A methionine set between two arginines, on a loop of a YcgL domain-containing protein from Massilia, was the most distinctive residue of this site. Against this target stood a helical minibinder of 63 residues, altered through successive variants, each built on the running best. However plausible they look, the structures and binding effects described here were computed, not measured.

Target sequence: MLREIIELFVEPSRKARYLYLSEKSKRRPQLLDELLHDARDLRADRSRALDPTLSDPDQVLALMRQHGAGKTCHVFGRSSFDGEHADLRAALAEAVGRMREVIVYAREARVAFVEEHDGRQFILSMK

Starting binder: MSEEERYRGSPRYERKRELKRAFHQLIRQIEKFIEEHGGPDAEAAEAPLRKLTALYRLILAAI

Structure prediction before any mutation:
């Protein structure tokens, strides 16, 4: 759920903006574009930038598993799984290294993978 | 605070934006070709494509 992701991982000073956008379904495309164009509004203390040379979805999967991710996820963004509950491995295989704006969220573990417009990659977690 | 926000309209900023747009277009055209015409070997292009985008990220970080 996008609201939960906003509450957990967006910078406090920007959170009200994104929560506003999340309340109207017609603003969902704008919300995702603003959040994922460069991912600058993510909380620094809950986001870990991945090595720019990372290209293997299985490495991302292993990182998410280390944070407690199970077999399933919720996907948001430019993905065939957008808005769906999906298989985590399948969602990452599509998302990693495609320079799409996408969030792959393992809700049970409160851990996410984000790839923003320019292909920068992040793990979001509750550390 | 990022100084780049102050210079959003600068020639360097605009040239970098053009580079990003061109690379995105290339990646999407490759993906479209693979989807439409790749046949049984389409999967073989996925890892090389991810490596291409990784190299792009390195270039982008350097400029």
């Amino acid at each position: 759920m996008l609201r939960e992701i906003i509450e957990l991982f967006v910078e406090p000073s920007r959170k009200a903006r994104y929560l506003y956008l999340s309340e109207k379904s017609k603003r969902r495309p704008q919300l995702l574009d603003e959040l994922l164009h460069d991912a600058r509004d993510l909380r620094a203390d809950r986001s870990r930038a991945l090595d720019p040379t990372l290209s293997d979805p299985d490495q991302v999967l292993a990182l998410m598993r280390q944070h407690g991710a199970g077999k399933t996820c919720h996907v948001f963004g430019r993905s065939s799984f957008d808005g769906e509950h999906a298989d985590l491995r399948a969602a990452l295989a599509e998302a990693v290294g495609r320079m799409r704006e996408v969030i792959v969220y393992a809700r049970e573990a409160r851990v996410a993978f984000v790839e923003e417009h320019d292909g920068r990659q992040f793990i979001l977690s509750m550390k | 605070m990022s100084e780049e926000e102050r210079y959003r309209g600068s020639p360097r900023y605009e040239r970098k934006r053009e580079l990003k747009r061109a690379f995105h277009q290339l990646i999407r055209q490759i993906e479209k070709f693979i989807e439409e015409h790749g046949g049984p070997d389409a999967e073989a292009a996925e890892a090389p494509l991810r490596k291409l985008t990784a190299l792009y990220r390195l270039i982008l970080a350097a400029i």

In the starting model, the binder's second helix lay along target Arg98, Met99, Arg100, His117 and Asp118. Its third helix shared part of that surface and reached across to the target's Pro52 to Ser55 loop.

## Variant 1: position 50

The swap p.Arg50Lys underperformed the starting design in silico. Binder Arg50, on the third helix, had rested against target Ser55 and Pro57 and hydrogen-bonded to the backbone of Ala93 and Val96. Lysine kept the charge but could not be placed reliably, suggesting that arginine's broad guanidinium group mattered.

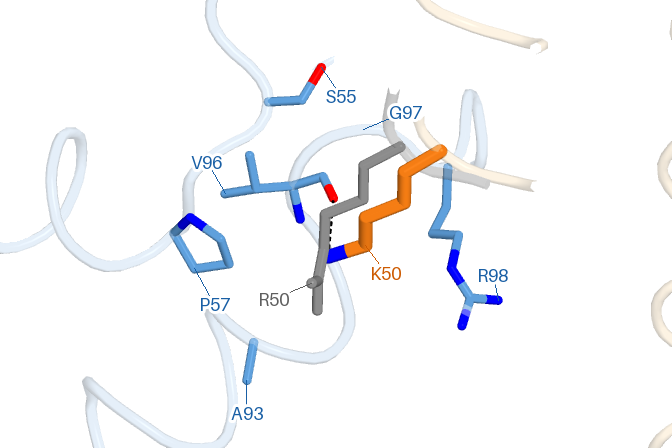
The swap p.Arg50Lys, with the old side chain gray, the new one orange, and target residues including Ser55, Pro57, Ala93 and Val96 blue. Throughout, dashed lines are the polar contacts of just the one model drawn; the text goes by what most predictions agree on, which may be fewer bonds.

## Variant 2: positions 20, 24 and 58

Together, p.Lys20Arg, p.His24Asn and p.Leu58Phe were predicted to bind far worse. On the binder, Lys20 had formed a salt bridge with target Asp118, His24 had hydrogen-bonded to target His117, and Leu58 had covered target Pro52 and Thr53. No dependable pose emerged, and the loss could not be assigned to any one swap.

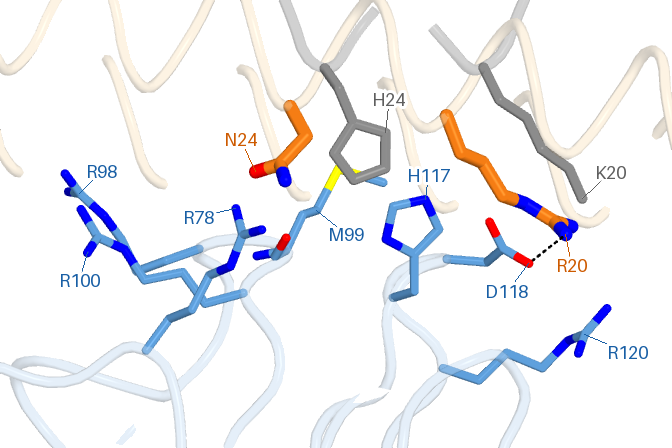
The swaps p.Lys20Arg and p.His24Asn near target Met99, His117 and Asp118.

## Variant 3: position 31

With p.Glu31Trp, the design underperformed in silico. Binder Glu31, on the second helix, had paired with target Arg98 and Arg100. The new pose was uncertain, but a bulky neutral ring was probably a poor substitute for an acid beside those positive charges.

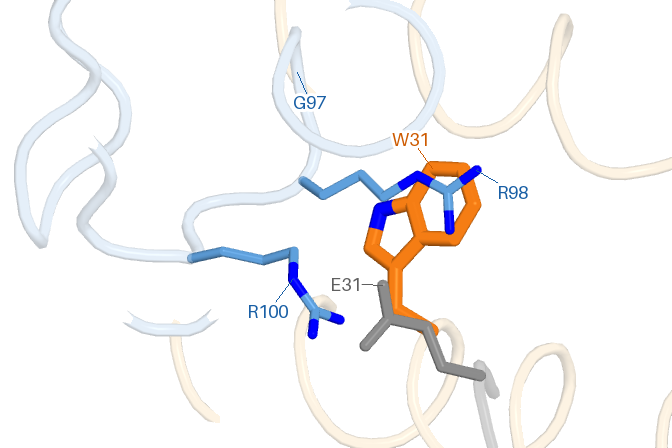
The swap p.Glu31Trp with target Gly97, Arg98 and Arg100.

## Variant 4: position 27

The swap p.Ile27Val outperformed the starting design in silico and became the running best. Isoleucine on the second helix had only grazed target Arg98; valine grazed both Arg98 and Met99, while binder Glu35 gained a salt bridge to target Arg100. Trimming one carbon may have let the helix settle better, though such light contacts left the cause unclear.

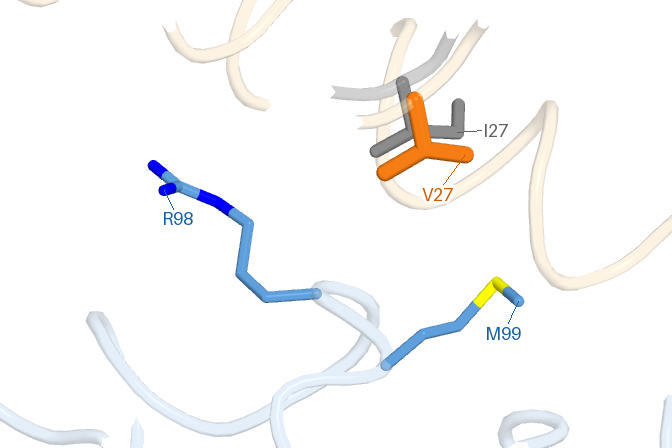
The swap p.Ile27Val beside target Arg98 and Met99.

## Variant 5: position 46

Predicted binding was about the same with p.Glu46Ala, which was not kept. The third helix lost its salt bridge from Glu46 to target Arg98, which alanine merely brushed, and binder Glu35 let go of target Arg100. Neither pairing appeared essential.

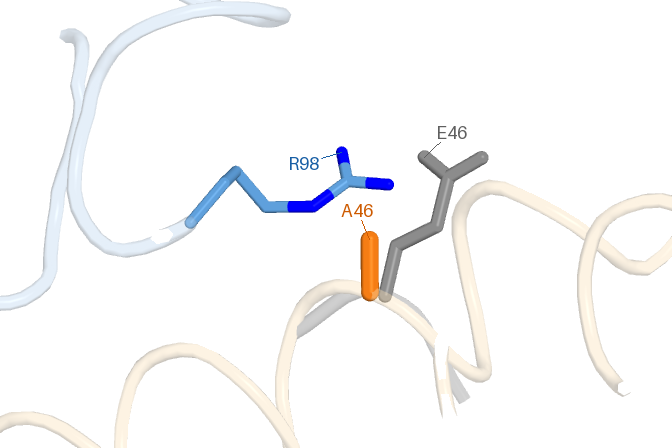
The swap p.Glu46Ala beside target Arg98.

## Variant 6: positions 23, 27 and 49

The combination of p.Phe23Leu, p.Val27Asn and p.Leu49Ser greatly underperformed the running best in silico. Binder Phe23 had leaned on target Met99, with binder Val27 and Leu49 at the fringe of the same loop. Removing so much nonpolar surface plausibly hurt, but the complex was too uncertain to show how, and the swaps were not separated.

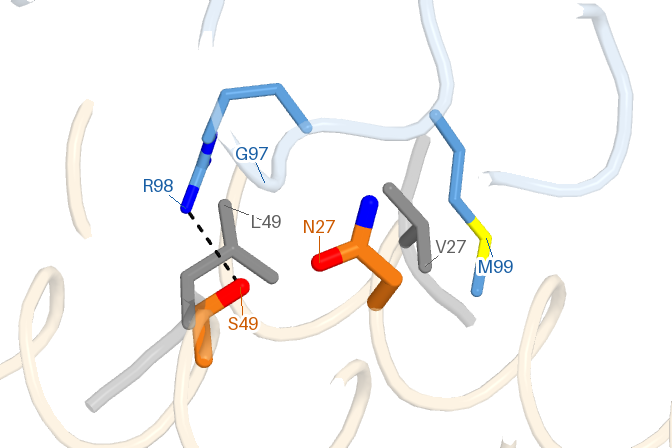
The swaps p.Val27Asn and p.Leu49Ser around target Gly97, Arg98 and Met99.

## Variant 7: position 50

Tried again, now alongside binder Val27, p.Arg50Lys was predicted to bind worse. Lysine retained the contacts with target Ser55 and Pro57 and the backbone hydrogen bonds, but lost arginine's packing against target Val96 and Gly97 and brought its charge near target Arg98. Binder Arg57 also stopped packing against target Pro52. The flat guanidinium group probably fitted this stretch of backbone better than an amine did.

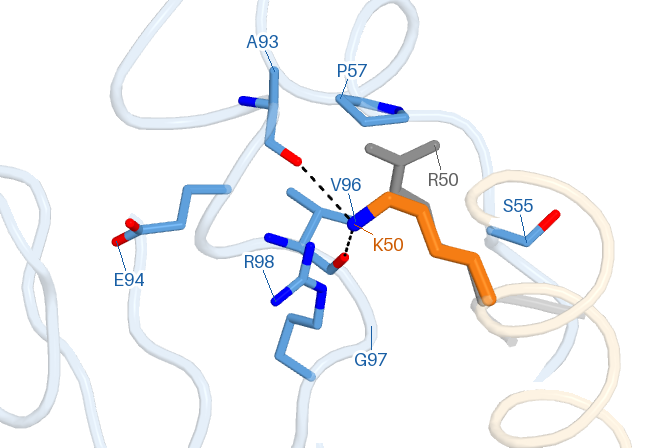
The swap p.Arg50Lys among target Ser55, Pro57, Ala93, Val96, Gly97 and Arg98.

## Variant 8: position 54

The swap p.Ala54Met roughly matched the running best in silico and was not carried forward. Alanine on the third helix had sat against target Thr53, and methionine reached Ser55 as well. Binder His24 gained a hydrogen bond to target His117, but losses at target Arg100 and Pro52 may have offset the additions.

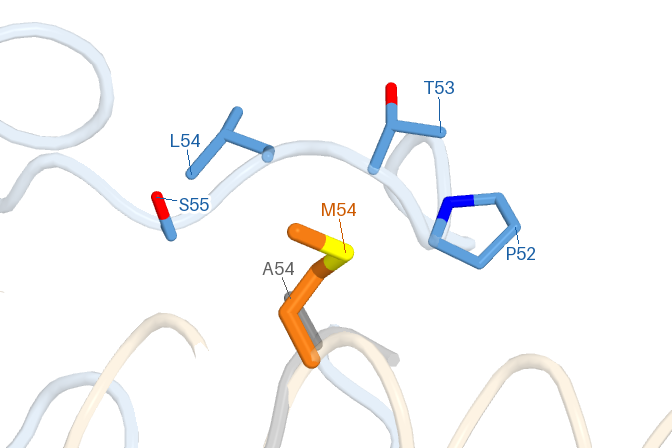
The swap p.Ala54Met along target Pro52, Thr53, Leu54 and Ser55.

## Variant 9: position 49

A binder carrying p.Leu49Phe was predicted to bind worse. Leucine had only skimmed target Gly97 and Arg98, whereas phenylalanine pressed against Arg98. Farther along the third helix, however, binder Ala54 lost its packing with target Thr53, as did binder Leu60 with target Asp118. The larger ring may have nudged the helix out of position.

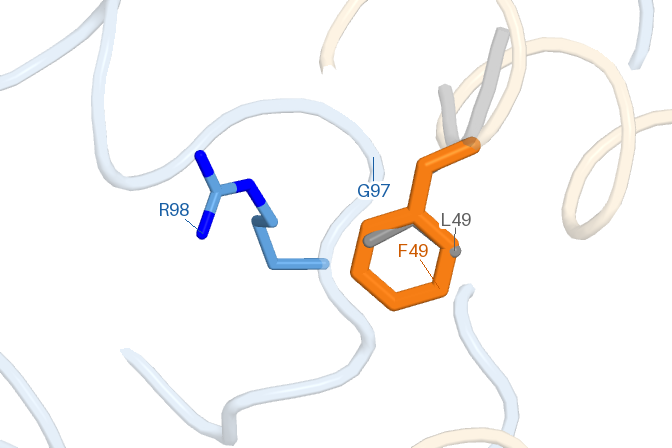
The swap p.Leu49Phe beside target Gly97 and Arg98.

## Variant 10: position 20

In silico, p.Lys20Ile underperformed by a wide margin. Isoleucine on the second helix still touched target Asp118 but could not replace lysine's salt bridge. Binder Arg17 picked up a bridge to that aspartate, yet contacts with target Val96 and Arg100 were lost. A positive charge at position 20 itself seemed to matter.

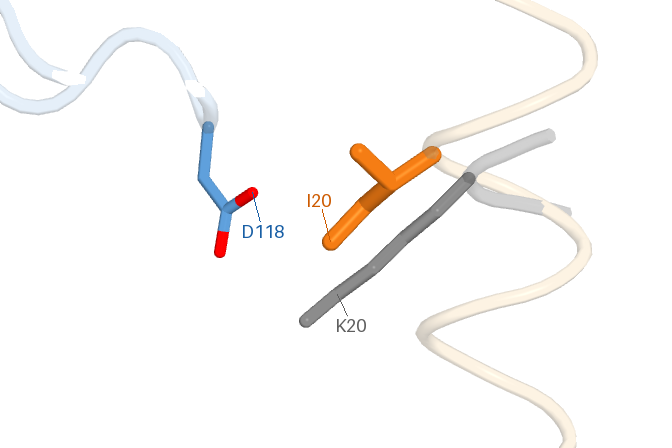
The swap p.Lys20Ile beside target Asp118.

## Variant 11: positions 20, 50 and 51

The variant with p.Lys20Glu, p.Arg50Lys and p.Lys51Phe was predicted to bind much worse. It gave no trustworthy pose. An acid facing target Asp118 would be expected to repel it, and lysine at binder position 50 had already fared poorly alone. Binder Lys51 had scarcely reached target Ser55, and its share in the result was unknown.

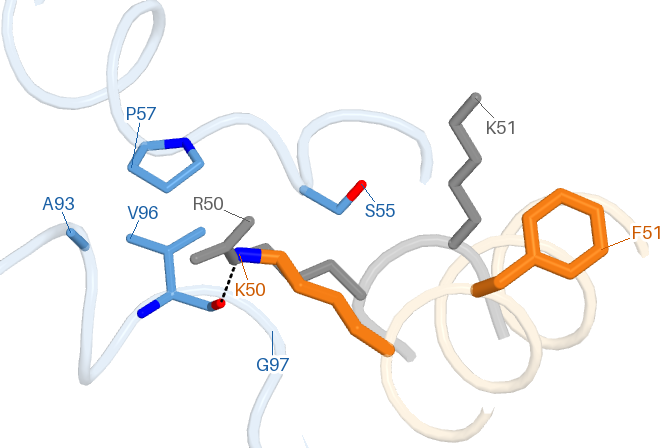
The swaps p.Arg50Lys and p.Lys51Phe near target Ser55, Pro57 and Val96.

## Variant 12: positions 20, 49 and 50

Combining p.Lys20His, p.Leu49Gly and p.Arg50Ile gave a design that heavily underperformed in silico. Its placement was unreliable, leaving only chemistry to go on. Histidine is a weaker charge partner for target Asp118, glycine destabilizes helices, and isoleucine's side chain cannot hydrogen-bond to target Ala93 or Val96. Any of these could have contributed.

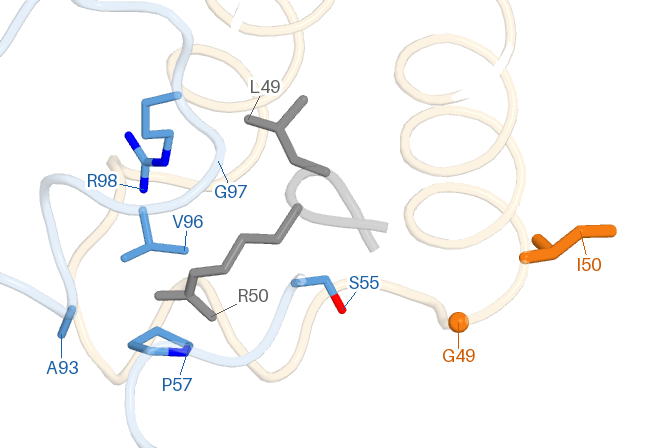
The swaps p.Arg50Ile and p.Leu49Gly, laid onto the earlier design's pose, near target Ser55, Ala93, Val96 and Arg98.

## Variant 13: position 31

The swap p.Glu31Asp was predicted to bind better and joined Val27 in the running best. Glutamate had bridged target Arg98 and Arg100; aspartate kept both bridges and added one to Arg78. Binder Val27 now nestled against target Met99, and binder Tyr56 touched and hydrogen-bonded to target Asp118. The shorter acid may have allowed a closer approach while preserving the charge that tryptophan had removed.

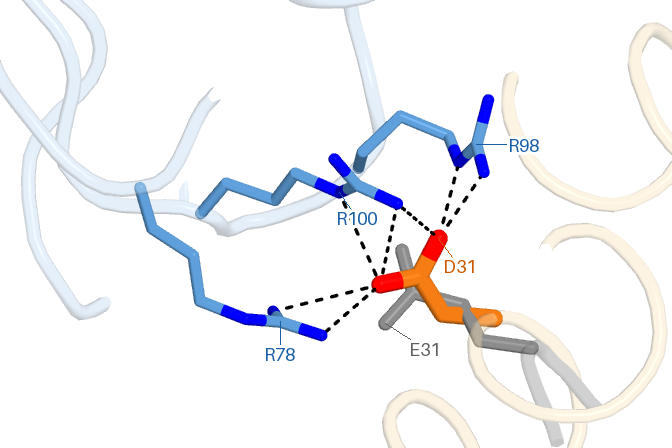
The swap p.Glu31Asp among target Arg78, Arg98 and Arg100.

## Variant 14: position 53

With p.Thr53Arg, the design was predicted to bind far worse. The binder's Thr53, on the third helix, had hydrogen-bonded to the backbone of target Gly97 and lain against Gly97 and Met99. A long, charged side chain may have been hard to accommodate there, although no reliable pose was available to check.

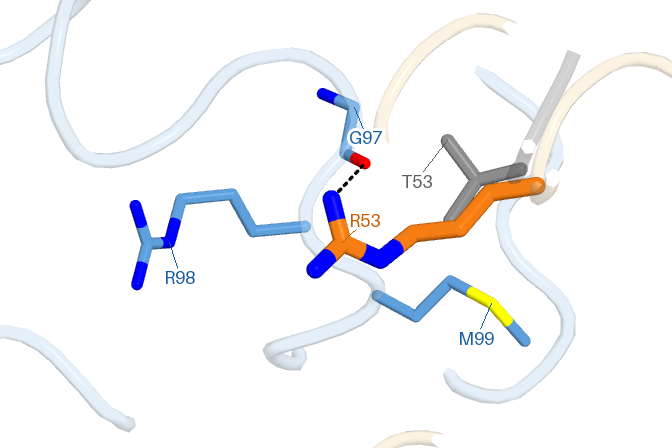
The swap p.Thr53Arg with target Gly97, Arg98 and Met99.

## Variant 15: position 27

The swap p.Val27Ala markedly underperformed the running best in silico. Valine had fitted against target Met99, which alanine hardly reached, and binder Ala54 lost its packing with target Thr53. Taken with the isoleucine result, this suggested a narrow size preference centered on valine.

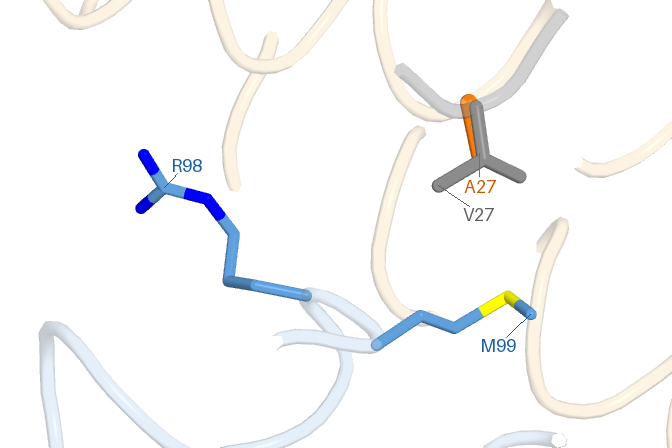
The swap p.Val27Ala beside target Arg98 and Met99.

## Variant 16: positions 46, 48 and 53

Made together on the third helix, p.Glu46Ala, p.Pro48Leu and p.Thr53Arg outperformed the running best in silico, and all were kept. Binder Arg53 traded threonine's hydrogen bond to target Gly97 for bonds to target Gln121 and the backbone of Pro52 and Gly119, while still covering Gly97 and Met99. Binder Arg57 gave up its bonds to target Pro52 and Leu54 and formed a salt bridge with Asp118, though close to the positive target Arg120.

Binder position 46 only brushed target Arg98 before and after, and position 48 made no lasting contact. Since arginine alone had fared so poorly, context evidently mattered. Replacing proline may have regularized the helix enough to seat it, but no variant isolated that swap.

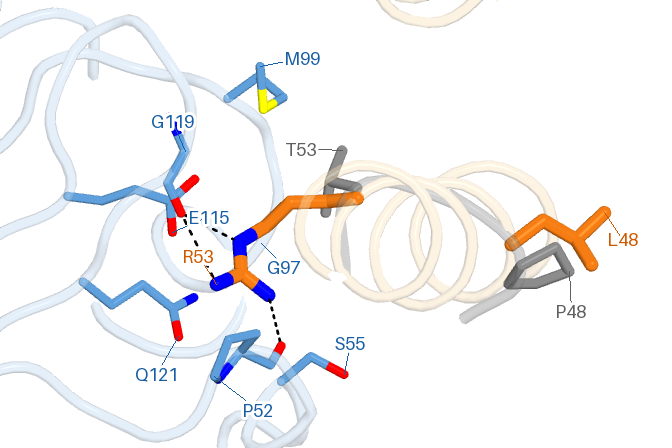
The swaps p.Thr53Arg and p.Pro48Leu with target Pro52, Gly97, Met99, Gly119 and Gln121.

## Variant 17: position 5

The charge reversal p.Glu5Arg left predicted binding essentially unchanged and was not retained. Neither side chain at this first-helix position held a steady contact with the target, which probably explained the indifference.

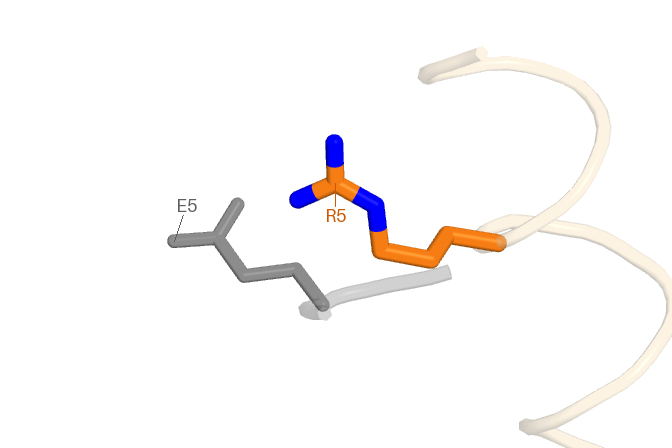
The swap p.Glu5Arg, with the old binder laid onto the new pose and no target residue near enough to draw.

## The resulting design

Variant 16 was the best overall, carrying p.Ile27Val, p.Glu31Asp, p.Glu46Ala, p.Pro48Leu and p.Thr53Arg. It was predicted to bind far better than the starting design, with a confidently modelled interface.

Final binder: MSEEERYRGSPRYERKRELKRAFHQLVRQIDKFIEEHGGPDAEAAAALLRKLRALYRLILAAI

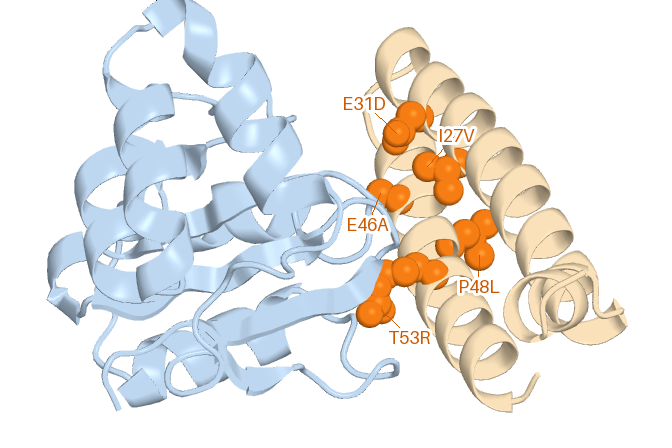
The whole final complex, with the target pale blue, the binder pale orange and the side chains that differ from the start as orange spheres.

The predictions favored a binder that surrounded target Met99 with the nonpolar surfaces of its own Phe23, Val27 and Tyr56, and matched the charges on either side. That meant aspartate at binder position 31 for target Arg78, Arg98 and Arg100, and lysine at position 20 for target Asp118, supported by binder Tyr56 and Arg57. On the third helix they favored arginine at 50, against the target backbone, and arginine at 53 only when accompanied by binder Ala46 and Leu48.

Binder positions 5, 46 and 54 tolerated the swaps tried. The changes to avoid, on these predictions, were hydrophobic replacements for the charges at 20 and 31, lysine at 50, an aromatic ring at 49, and shrinking position 27 below valine.